# Mutating a minibinder against peptide-methionine (S)-S-oxide reductase

The target was peptide-methionine (S)-S-oxide reductase from Flavobacterium.

Target sequence: MDTTIKKAGFGGGCHWCTEAVFASLKGVVSVAQGWIAGSGENDSFSEGVVIEYDTQTINLQTLIAVHLYTHSATSLHSMRGKYRSAIYTFNDEDIALGESAIAELQNNFEDAIITKVLPFSEFTLSKEEQLNYYYSDTQRPFCETYINPKLRVILKQFADVADDAKLQHLKSMRYI

Starting binder sequence: NEALIEFIKLFSKLSKEDKKEFIDQNRKFIQVVFEIIVEALEDDEEFELSEFQLEEFMKAIEYLLQNLEDFIKLLRKRRQ

This is the structural model for those sequences.
């Protein structure tokens, strides 16, 4: 029935920020915010999301582009254990797609993209009070300072997949 | 808080000029840390952060540390 619905995982910034980014895109059906692990040496839990998306509305390559432009995808900082920069795949086909998408986007970045394509291993949902952080109160100082700039990237660079109804509160601002 | 300790350590090693440049570039991000504290004071005279407010504070500090580390890399590039 839902053969057009696929899963993908994303990590790189805080999971409040990542949740807000993917929750603001057309074709993203659900966003689960929590802690995500890959396989091998990346098997520790790190902040991230698991999404379900409609492949007829948005594709993995676009989701990856949004992710790379909305977190510090070229920065190997000391917090990368907690904020692993990764795309988590749920099938082997998406590994090759993910690696190809990153390679194609590299020319748009001055420094090397450090985001990894990792096979998904495990996910733990955040506590209930942490869920839907941005859209429960968009006016929090954290939302205005750390999340709104990312959502403005969506409005500016990914307008064709931006969920205009959810982003209406940002479209009247003159600073963009 | 490991992120706060590391931030102070790295920041203290910057020149006066580099400290000023970092602060000027990150004024908004530094301000959000104080805004979280102000909200806690308004909620509780004892200045006690809830678990949720503590998480916001921690994430704000972690973002400042990330920005400082990127800034230090930029300074090294300028010297090359």
């Amino acid at each position: 029935m839902d053969t057009t619905i696929k899963k993908a995982g994303f990590g790189g910034g805080c999971h409040w920020c990542t949740e807000a980014v993917f929750a603001s895109l057309k074709g993203v059906v659900s966003v689960a915010q929590g802690w995500i692990a890959g396989s091998g040496e990346n098997d520790s839990f790190s902040e991230g999301v698991v999404i379900e998306y409609d492949t007829q509305t948005i594709n993995l390559q676009t989701l990856i582009a949004v992710h790379l432009y909305t977190h510090s995808a070229t920065s190997l900082h000391s917090m990368r254990g907690k904020y692993r920069s990764a795309i988590y795949t749920f099938n082997d086909e998406d590994i090759a797609l993910g690696e190809s998408a990153i390679a194609e986007l590299q020319n748009n970045f001055e420094d090397a993209i450090i985001t990894k394509v990792l096979p998904f291993s495990e996910f733990t949902l955040s506590k209930e009070e942490q869920l839907n952080y941005y859209y429960s109160d968009t006016q929090r100082p954290f939302c205005e300072t750390y999340i709104n700039p990312k959502l403005r990237v969506i409005l500016k660079q990914f307008a064709d997949v931006a969920d205009d109804a959810k982003l209406q509160h940002l479209k009247s601002m003159r600073y963009i | 808080n490991e992120a706060l300790i590391e931030f102070i350590k790295l920041f203290s090693k910057l020149s006066k000029e580099d400290k000023k440049e970092f602060i000027d570039q990150n004024r908004k991000f530094i301000q959000v840390v104080f805004e979280i504290i102000v909200e806690a004071l308004e909620d509780d005279e004892e200045f006690e952060l809830s678990e949720f407010q503590l998480e916001e504070f921690m994430k704000a500090i972690e973002y400042l540390l990330q920005n400082l580390e990127d800034f230090i890399k930029l300074l090294r590039k300028r010297r090359q």

Every structure here was computed and every binding outcome inferred from those models, with nothing measured.

## Trial 1: V32Y, E55Y and D70N

With V32Y, E55Y and D70N, predicted binding was much weaker than for the starting design, which remained the baseline. The binder's Val32 had rested against target Pro141, Thr145 and Tyr146, whereas the bulkier tyrosine kept only Pro141. Asn70 lost the hydrogen bond that aspartate had made to target Ser75. Tyr55 gained hydrogen bonds to target His15 and Glu47, a reminder that new contacts need not mean a better design. Any of these mutations could have been responsible.

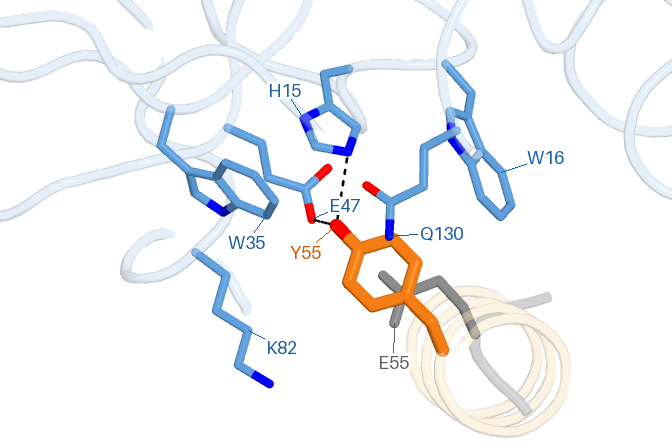
E55Y, with the old side chain gray, the new one orange, and target residues including His15, Trp16 and Glu47 blue. These views use one predicted model apiece and draw its polar contacts as dashes; the text goes by what most predictions agree on, which may be fewer bonds.

## Trial 2: F52L, K59R and L65A

F52L, K59R and L65A left predicted affinity about the same and were not kept. Like lysine, the binder's Arg59 lay against target Cys14, Trp16 and Phe142 and formed a salt bridge with Glu47, with its positive charge still near Lys82. Leu52 traded target Arg140 for Trp16. Ala65 barely reached target Met79, suggesting that the leucine's contact there was dispensable.

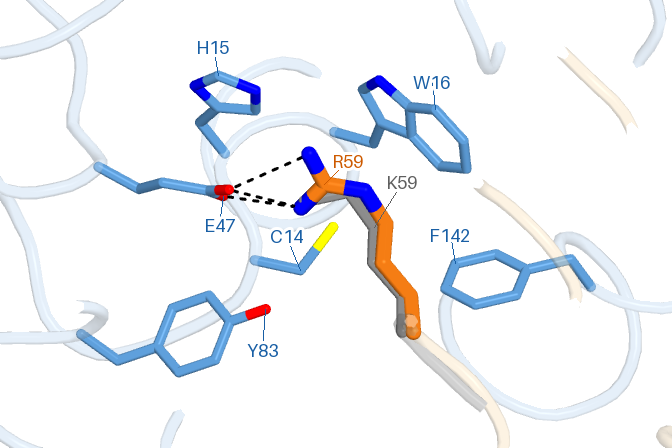
K59R among target Cys14, Trp16, Glu47 and Phe142.

## Trial 3: E51L and F52Y

The pair E51L and F52Y came out level in the prediction, so the baseline stood. Replacing the binder's Glu51 removed a salt bridge to target Lys127, but also a likely repulsion from target Glu129, and these effects may have cancelled. Tyr52 preserved the aromatic ring and its packing against target Tyr133 and Arg140.

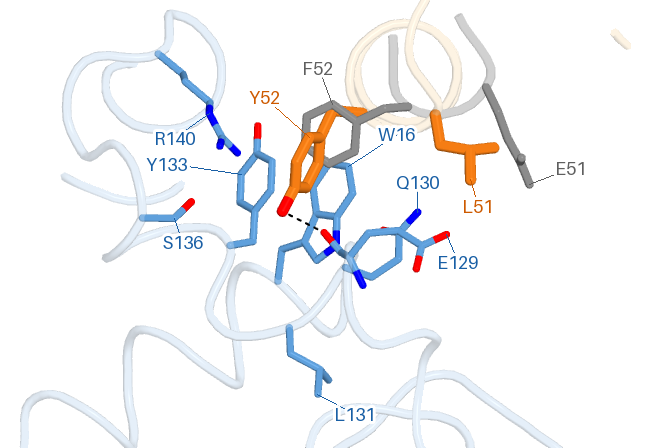
F52Y and E51L near target Glu129, Tyr133 and Arg140.

## Trial 4: E35D, F52H and E56R

Together, E35D, F52H and E56R were predicted to destabilize the complex and were dropped. The binder's Glu56 had packed against target Tyr133 and hydrogen-bonded to it, but arginine kept only the contact with target Trp16. His52 merely grazed target Tyr133 and Arg140, and the shorter Asp35 lost target Pro141. A looser hold around Tyr133 is a plausible cause, though no mutation was tested alone.

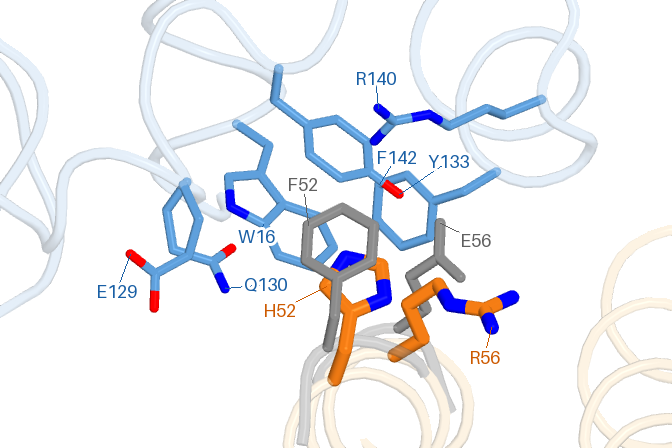
E56R and F52H beside target Trp16, Tyr133 and Arg140.

## Trial 5: E39R, E56D and E62H

E39R, E56D and E62H were expected neither to help nor to hurt, and the baseline was retained. Unlike arginine, aspartate at binder position 56 preserved the hydrogen bond to target Tyr133. Arg39 still touched target Pro141. His62 gave up the salt bridge to target Lys82 but kept the hydrogen bond to Tyr83. New contacts from the binder's Phe52 and Glu55 to target Gln130 may have offset that loss.

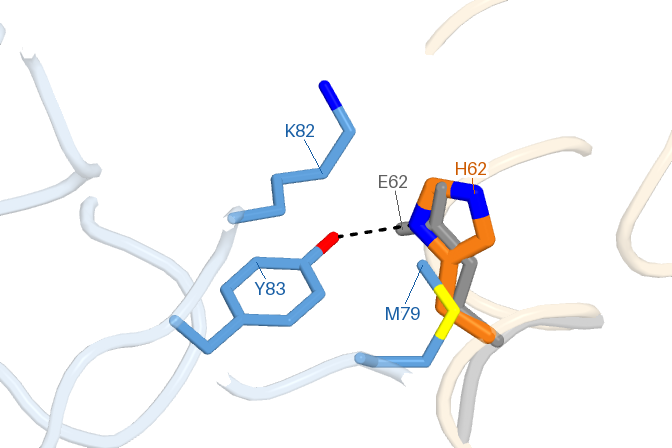
E62H with target Met79, Lys82 and Tyr83.

## Trial 6: E51S, Q66G and K77M

Predicted binding hardly changed with E51S, Q66G and K77M, which were set aside. Ser51 and Met77 lost the binder's salt bridges to target Lys127 and Asp111, respectively. Gly66, having no side chain, lost the hydrogen bond to target His77 and the packing on Met79, and the binder's Tyr63 also shed some packing. The contacts do not explain why so much loss cost so little.

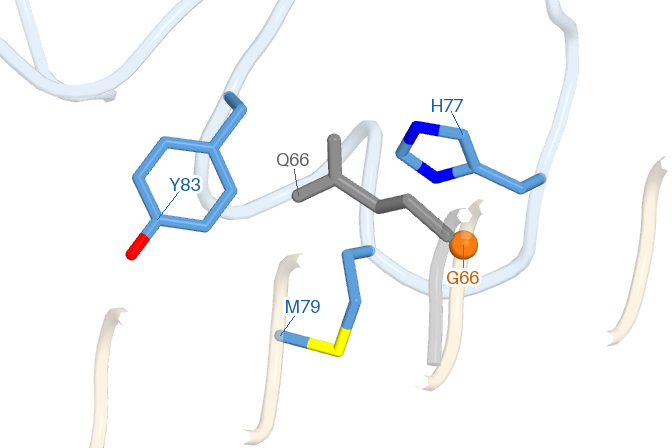
Q66G next to target His77, Met79 and Tyr83.

## Trial 7: F52Y, Y63R and E69H

The variant carrying F52Y, Y63R and E69H came out far behind in the prediction and was discarded. The binder shifted, leaving none of the mutated residues in steady contact. Its Tyr63 had sat among target Cys14, Cys17, Phe142 and Tyr146, hydrogen-bonding to the Cys14 backbone, while its Glu69 had hydrogen-bonded to target Ser78. Since F52Y had been tolerated in trial 3, the likelier causes were a charge placed in that largely nonpolar pocket, the loss of Glu69, or both.

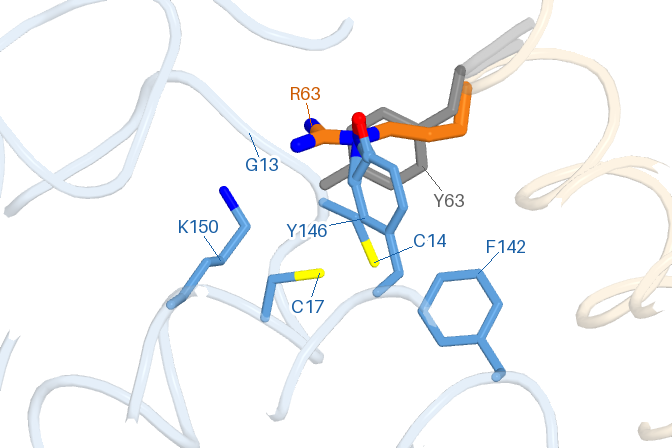
Y63R with target Cys14, Cys17, Phe142 and Tyr146.

## Trial 8: L64V and L65E

L64V and L65E made no appreciable difference to predicted affinity and were not adopted. Binder position 64 only brushed target Tyr146 with either side chain. Glu65 gave up most of leucine's contact with target Met79, as alanine had, again suggesting that this position did not need a large hydrophobic residue.

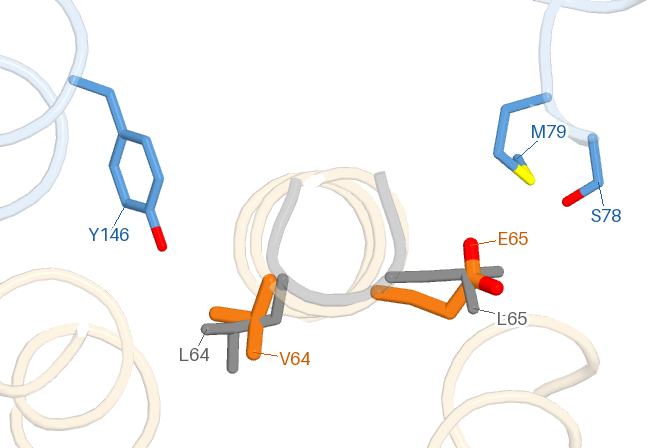
L65E and L64V near target Ser78, Met79 and Tyr146.

## Trial 9: E55K and E69K

The charge reversals E55K and E69K were predicted to destabilize the complex severely, leaving the baseline in place. The binder could not be placed reliably on the target, so the lysines' contacts are unknown. Previously, Glu55 had leaned on target Trp16, and Glu69 had hydrogen-bonded to both backbone and side chain of target Ser78. Lysine's charged amine cannot accept hydrogen bonds as a carboxylate does, which may have mattered.

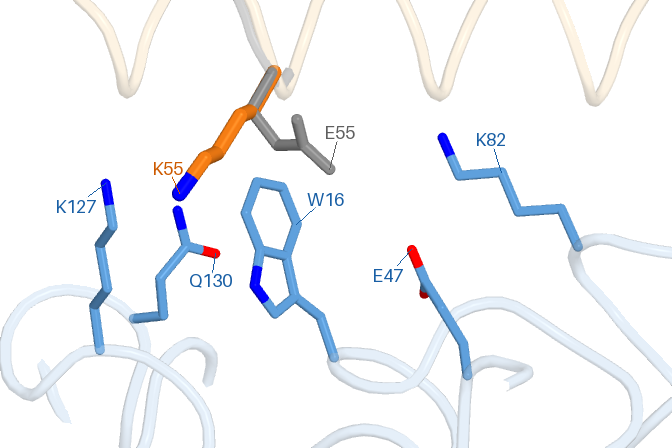
E55K, with the variant laid onto the baseline's pose, near target Trp16, Glu47 and Lys82.

## Trial 10: F29K and Q66I

Predicted binding was stronger with F29K and Q66I, and both entered the baseline. The binder's Ile66 lost glutamine's hydrogen bond to target His77 but still packed against His77 and Met79, and now reached Tyr83 too. A branched hydrophobic side chain plausibly suits this patch of rings and methionine. Lys29 lay against target Thr145 and Tyr146 as phenylalanine had, presumably using its long carbon chain. The gain cannot be assigned to either mutation alone.

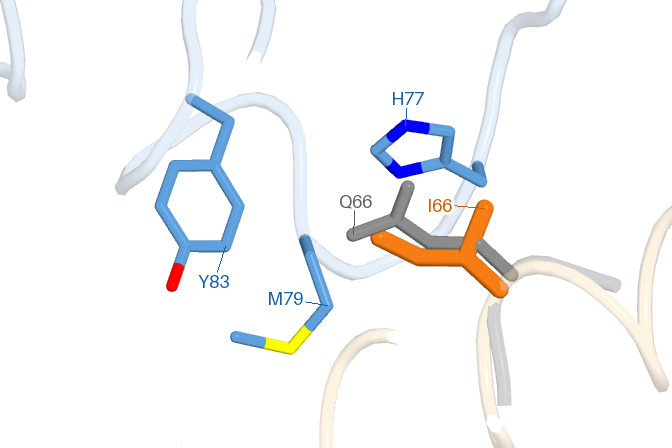
Q66I beside target His77, Met79 and Tyr83.

## Trial 11: F52Q, Y63M and E69K

Against the new baseline, F52Q, Y63M and E69K gave much lower predicted affinity and were rejected. The binder's Met63 touched target Tyr83 and Tyr146 but lost Cys14, Cys17 and Phe142. Gln52 exchanged target Arg140 for Trp16. Lys69 still hydrogen-bonded to target Ser78, though no longer to its backbone, and the binder's Lys73 lost its bond to the target Leu76 backbone. Once more a large setback accompanied replacement of Glu69, though other mutations came with it.

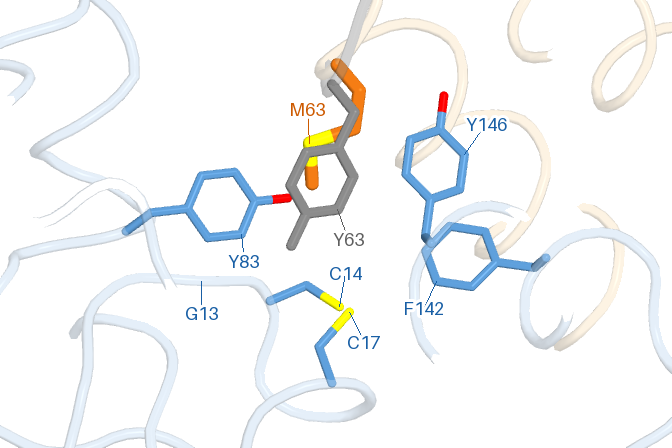
Y63M among target Cys14, Tyr83, Phe142 and Tyr146.

## Trial 12: E39M and E62D

With E39M and E62D, the prediction was about even with the baseline, which stayed as it was. The binder's Met39 touched target Pro141, as glutamate had. Asp62, although shorter, kept the salt bridge to target Lys82 and the hydrogen bond to Tyr83, losing only its packing against Lys82.

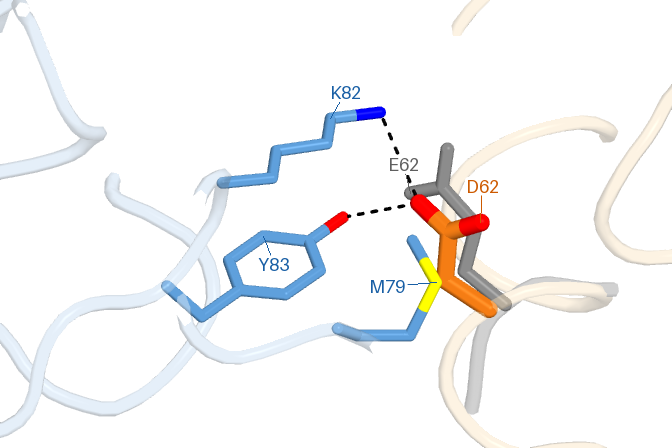
E62D with target Met79, Lys82 and Tyr83.

## Trial 13: F57L, K59H and E62D

F57L, K59H and E62D were predicted to stabilize the complex, and all were carried forward. The binder's His59 replaced lysine's salt bridge to target Glu47 with a hydrogen bond, kept Cys14, Trp16 and Phe142, and added packing on Glu47 and Tyr83. A largely neutral ring may suit these aromatic surroundings while avoiding repulsion from target Lys82. The binder's Val32 and Ala60 also gained contact with target Phe142.

Asp62 behaved as in trial 12, which points toward K59H as the source of the gain. However, Leu57 could have acted indirectly despite making no steady target contact.

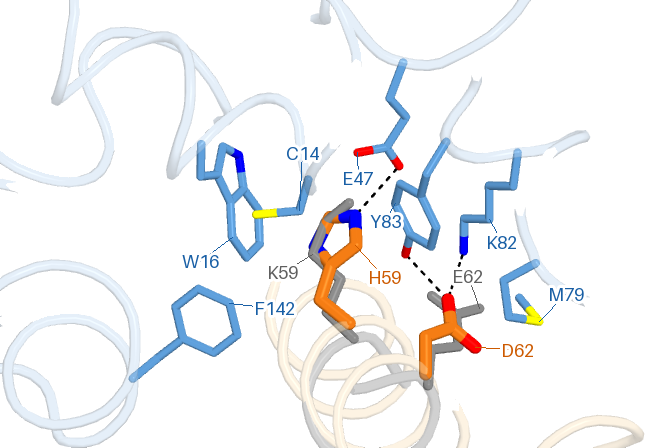
K59H and E62D amid target Trp16, Glu47, Lys82, Tyr83 and Phe142.

## Trial 14: E6L, E39M and Y63Q

Adding E6L, E39M and Y63Q to the updated baseline left predicted binding similar, and none was kept. The binder's Leu6 only skimmed target Ser78, and Met39 rested on target Pro141. Gln63 held target Phe142 and Tyr146 but lost Cys14 and Cys17, including the backbone hydrogen bond. Tyrosine's extensive contacts therefore seemed less necessary than they looked, at least in this background.

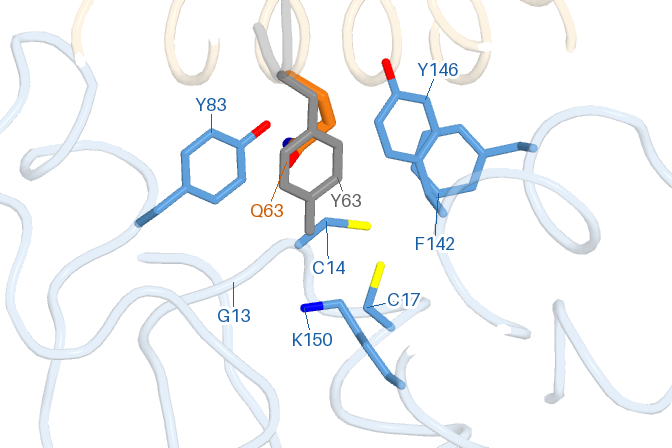
Y63Q near target Cys14, Cys17, Phe142 and Tyr146.

## Trial 15: F52L and R79N

F52L and R79N came out neither ahead nor behind in the prediction, so the baseline held. The binder's Leu52 stayed on target Tyr133 and swapped Arg140 for Trp16 and Gln130, suggesting that an aliphatic side chain could stand in for the ring. Binder position 79 had no steady target contact before or after.

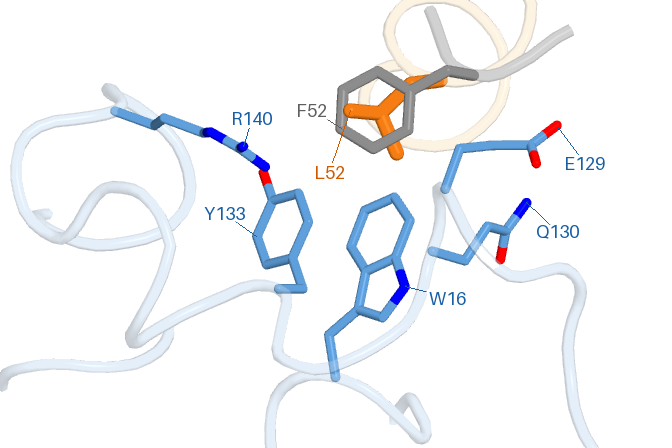
F52L beside target Trp16, Gln130, Tyr133 and Arg140.

## Trial 16: E35Q and E51D

Predicted affinity was essentially unchanged by E35Q and E51D, and they were not retained. Both were conservative changes that preserved the binder's main contacts: Gln35 still met target Pro141, and Asp51 kept the salt bridge to target Lys127 while no longer sitting close to Glu129.

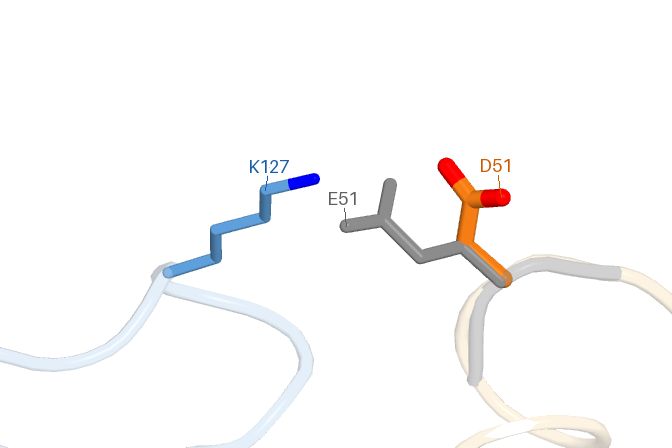
E51D with target Lys127.

## Trial 17: Y63Q and D70E

Y63Q and D70E were expected to have little effect, and the baseline was unchanged. The binder's Gln63 again kept only target Phe142 and Tyr146. Glu70 preserved the hydrogen bond to target Ser75 that asparagine had lost in trial 1, although the binder's Lys73 let go of the target Leu76 backbone.

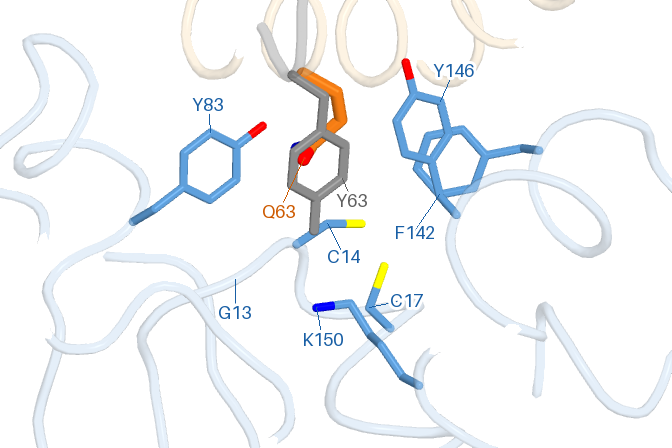
Y63Q among target Cys14, Tyr83, Phe142 and Tyr146.

## The final design and what the predictions favor

The best design came from trial 13. It carried F29K, F57L, K59H, E62D and Q66I, had a confidently modelled interface, and showed stronger predicted binding than the start.

Final binder sequence: NEALIEFIKLFSKLSKEDKKEFIDQNRKKIQVVFEIIVEALEDDEEFELSEFQLEELMHAIDYLLINLEDFIKLLRKRRQ

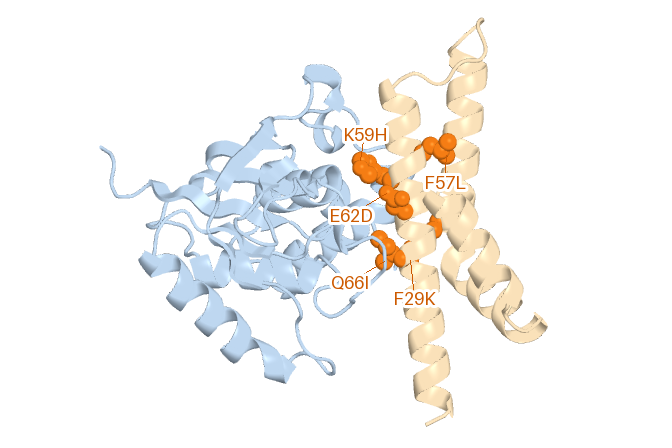
The final complex, with the target pale blue, the binder pale orange, and side chains that differ from the start as orange spheres.

The binder's third helix carried most of the interface. There the predictions favored histidine at position 59, between target Glu47 and the surrounding aromatic rings, and hydrophobic isoleucine at 66, against target His77, Met79 and Tyr83. Each arrived with other mutations, so these preferences are inferences.

The predictions also favored keeping the binder's hydrogen-bonding groups: glutamate at 69 for target Ser78, an acidic residue at 56 for target Tyr133, another at 70 for target Ser75, and aspartate, glutamate or histidine at 62 for target Tyr83. Binder position 52 accepted phenylalanine, tyrosine or leucine, and 63 accepted tyrosine or, in the final background, glutamine. On the second helix, Lys29 and compact Val32 covered target Thr145 and Tyr146. Binder positions 39, 51 and 65 were permissive.

The changes to avoid, all seen only in combinations, were replacing the binder's Glu69 or Glu55, placing arginine at 56, placing arginine or methionine at 63, and introducing tyrosine at 32 or asparagine at 70. The most consistent warning concerned Glu69, since every variant that replaced it fell far behind in the prediction.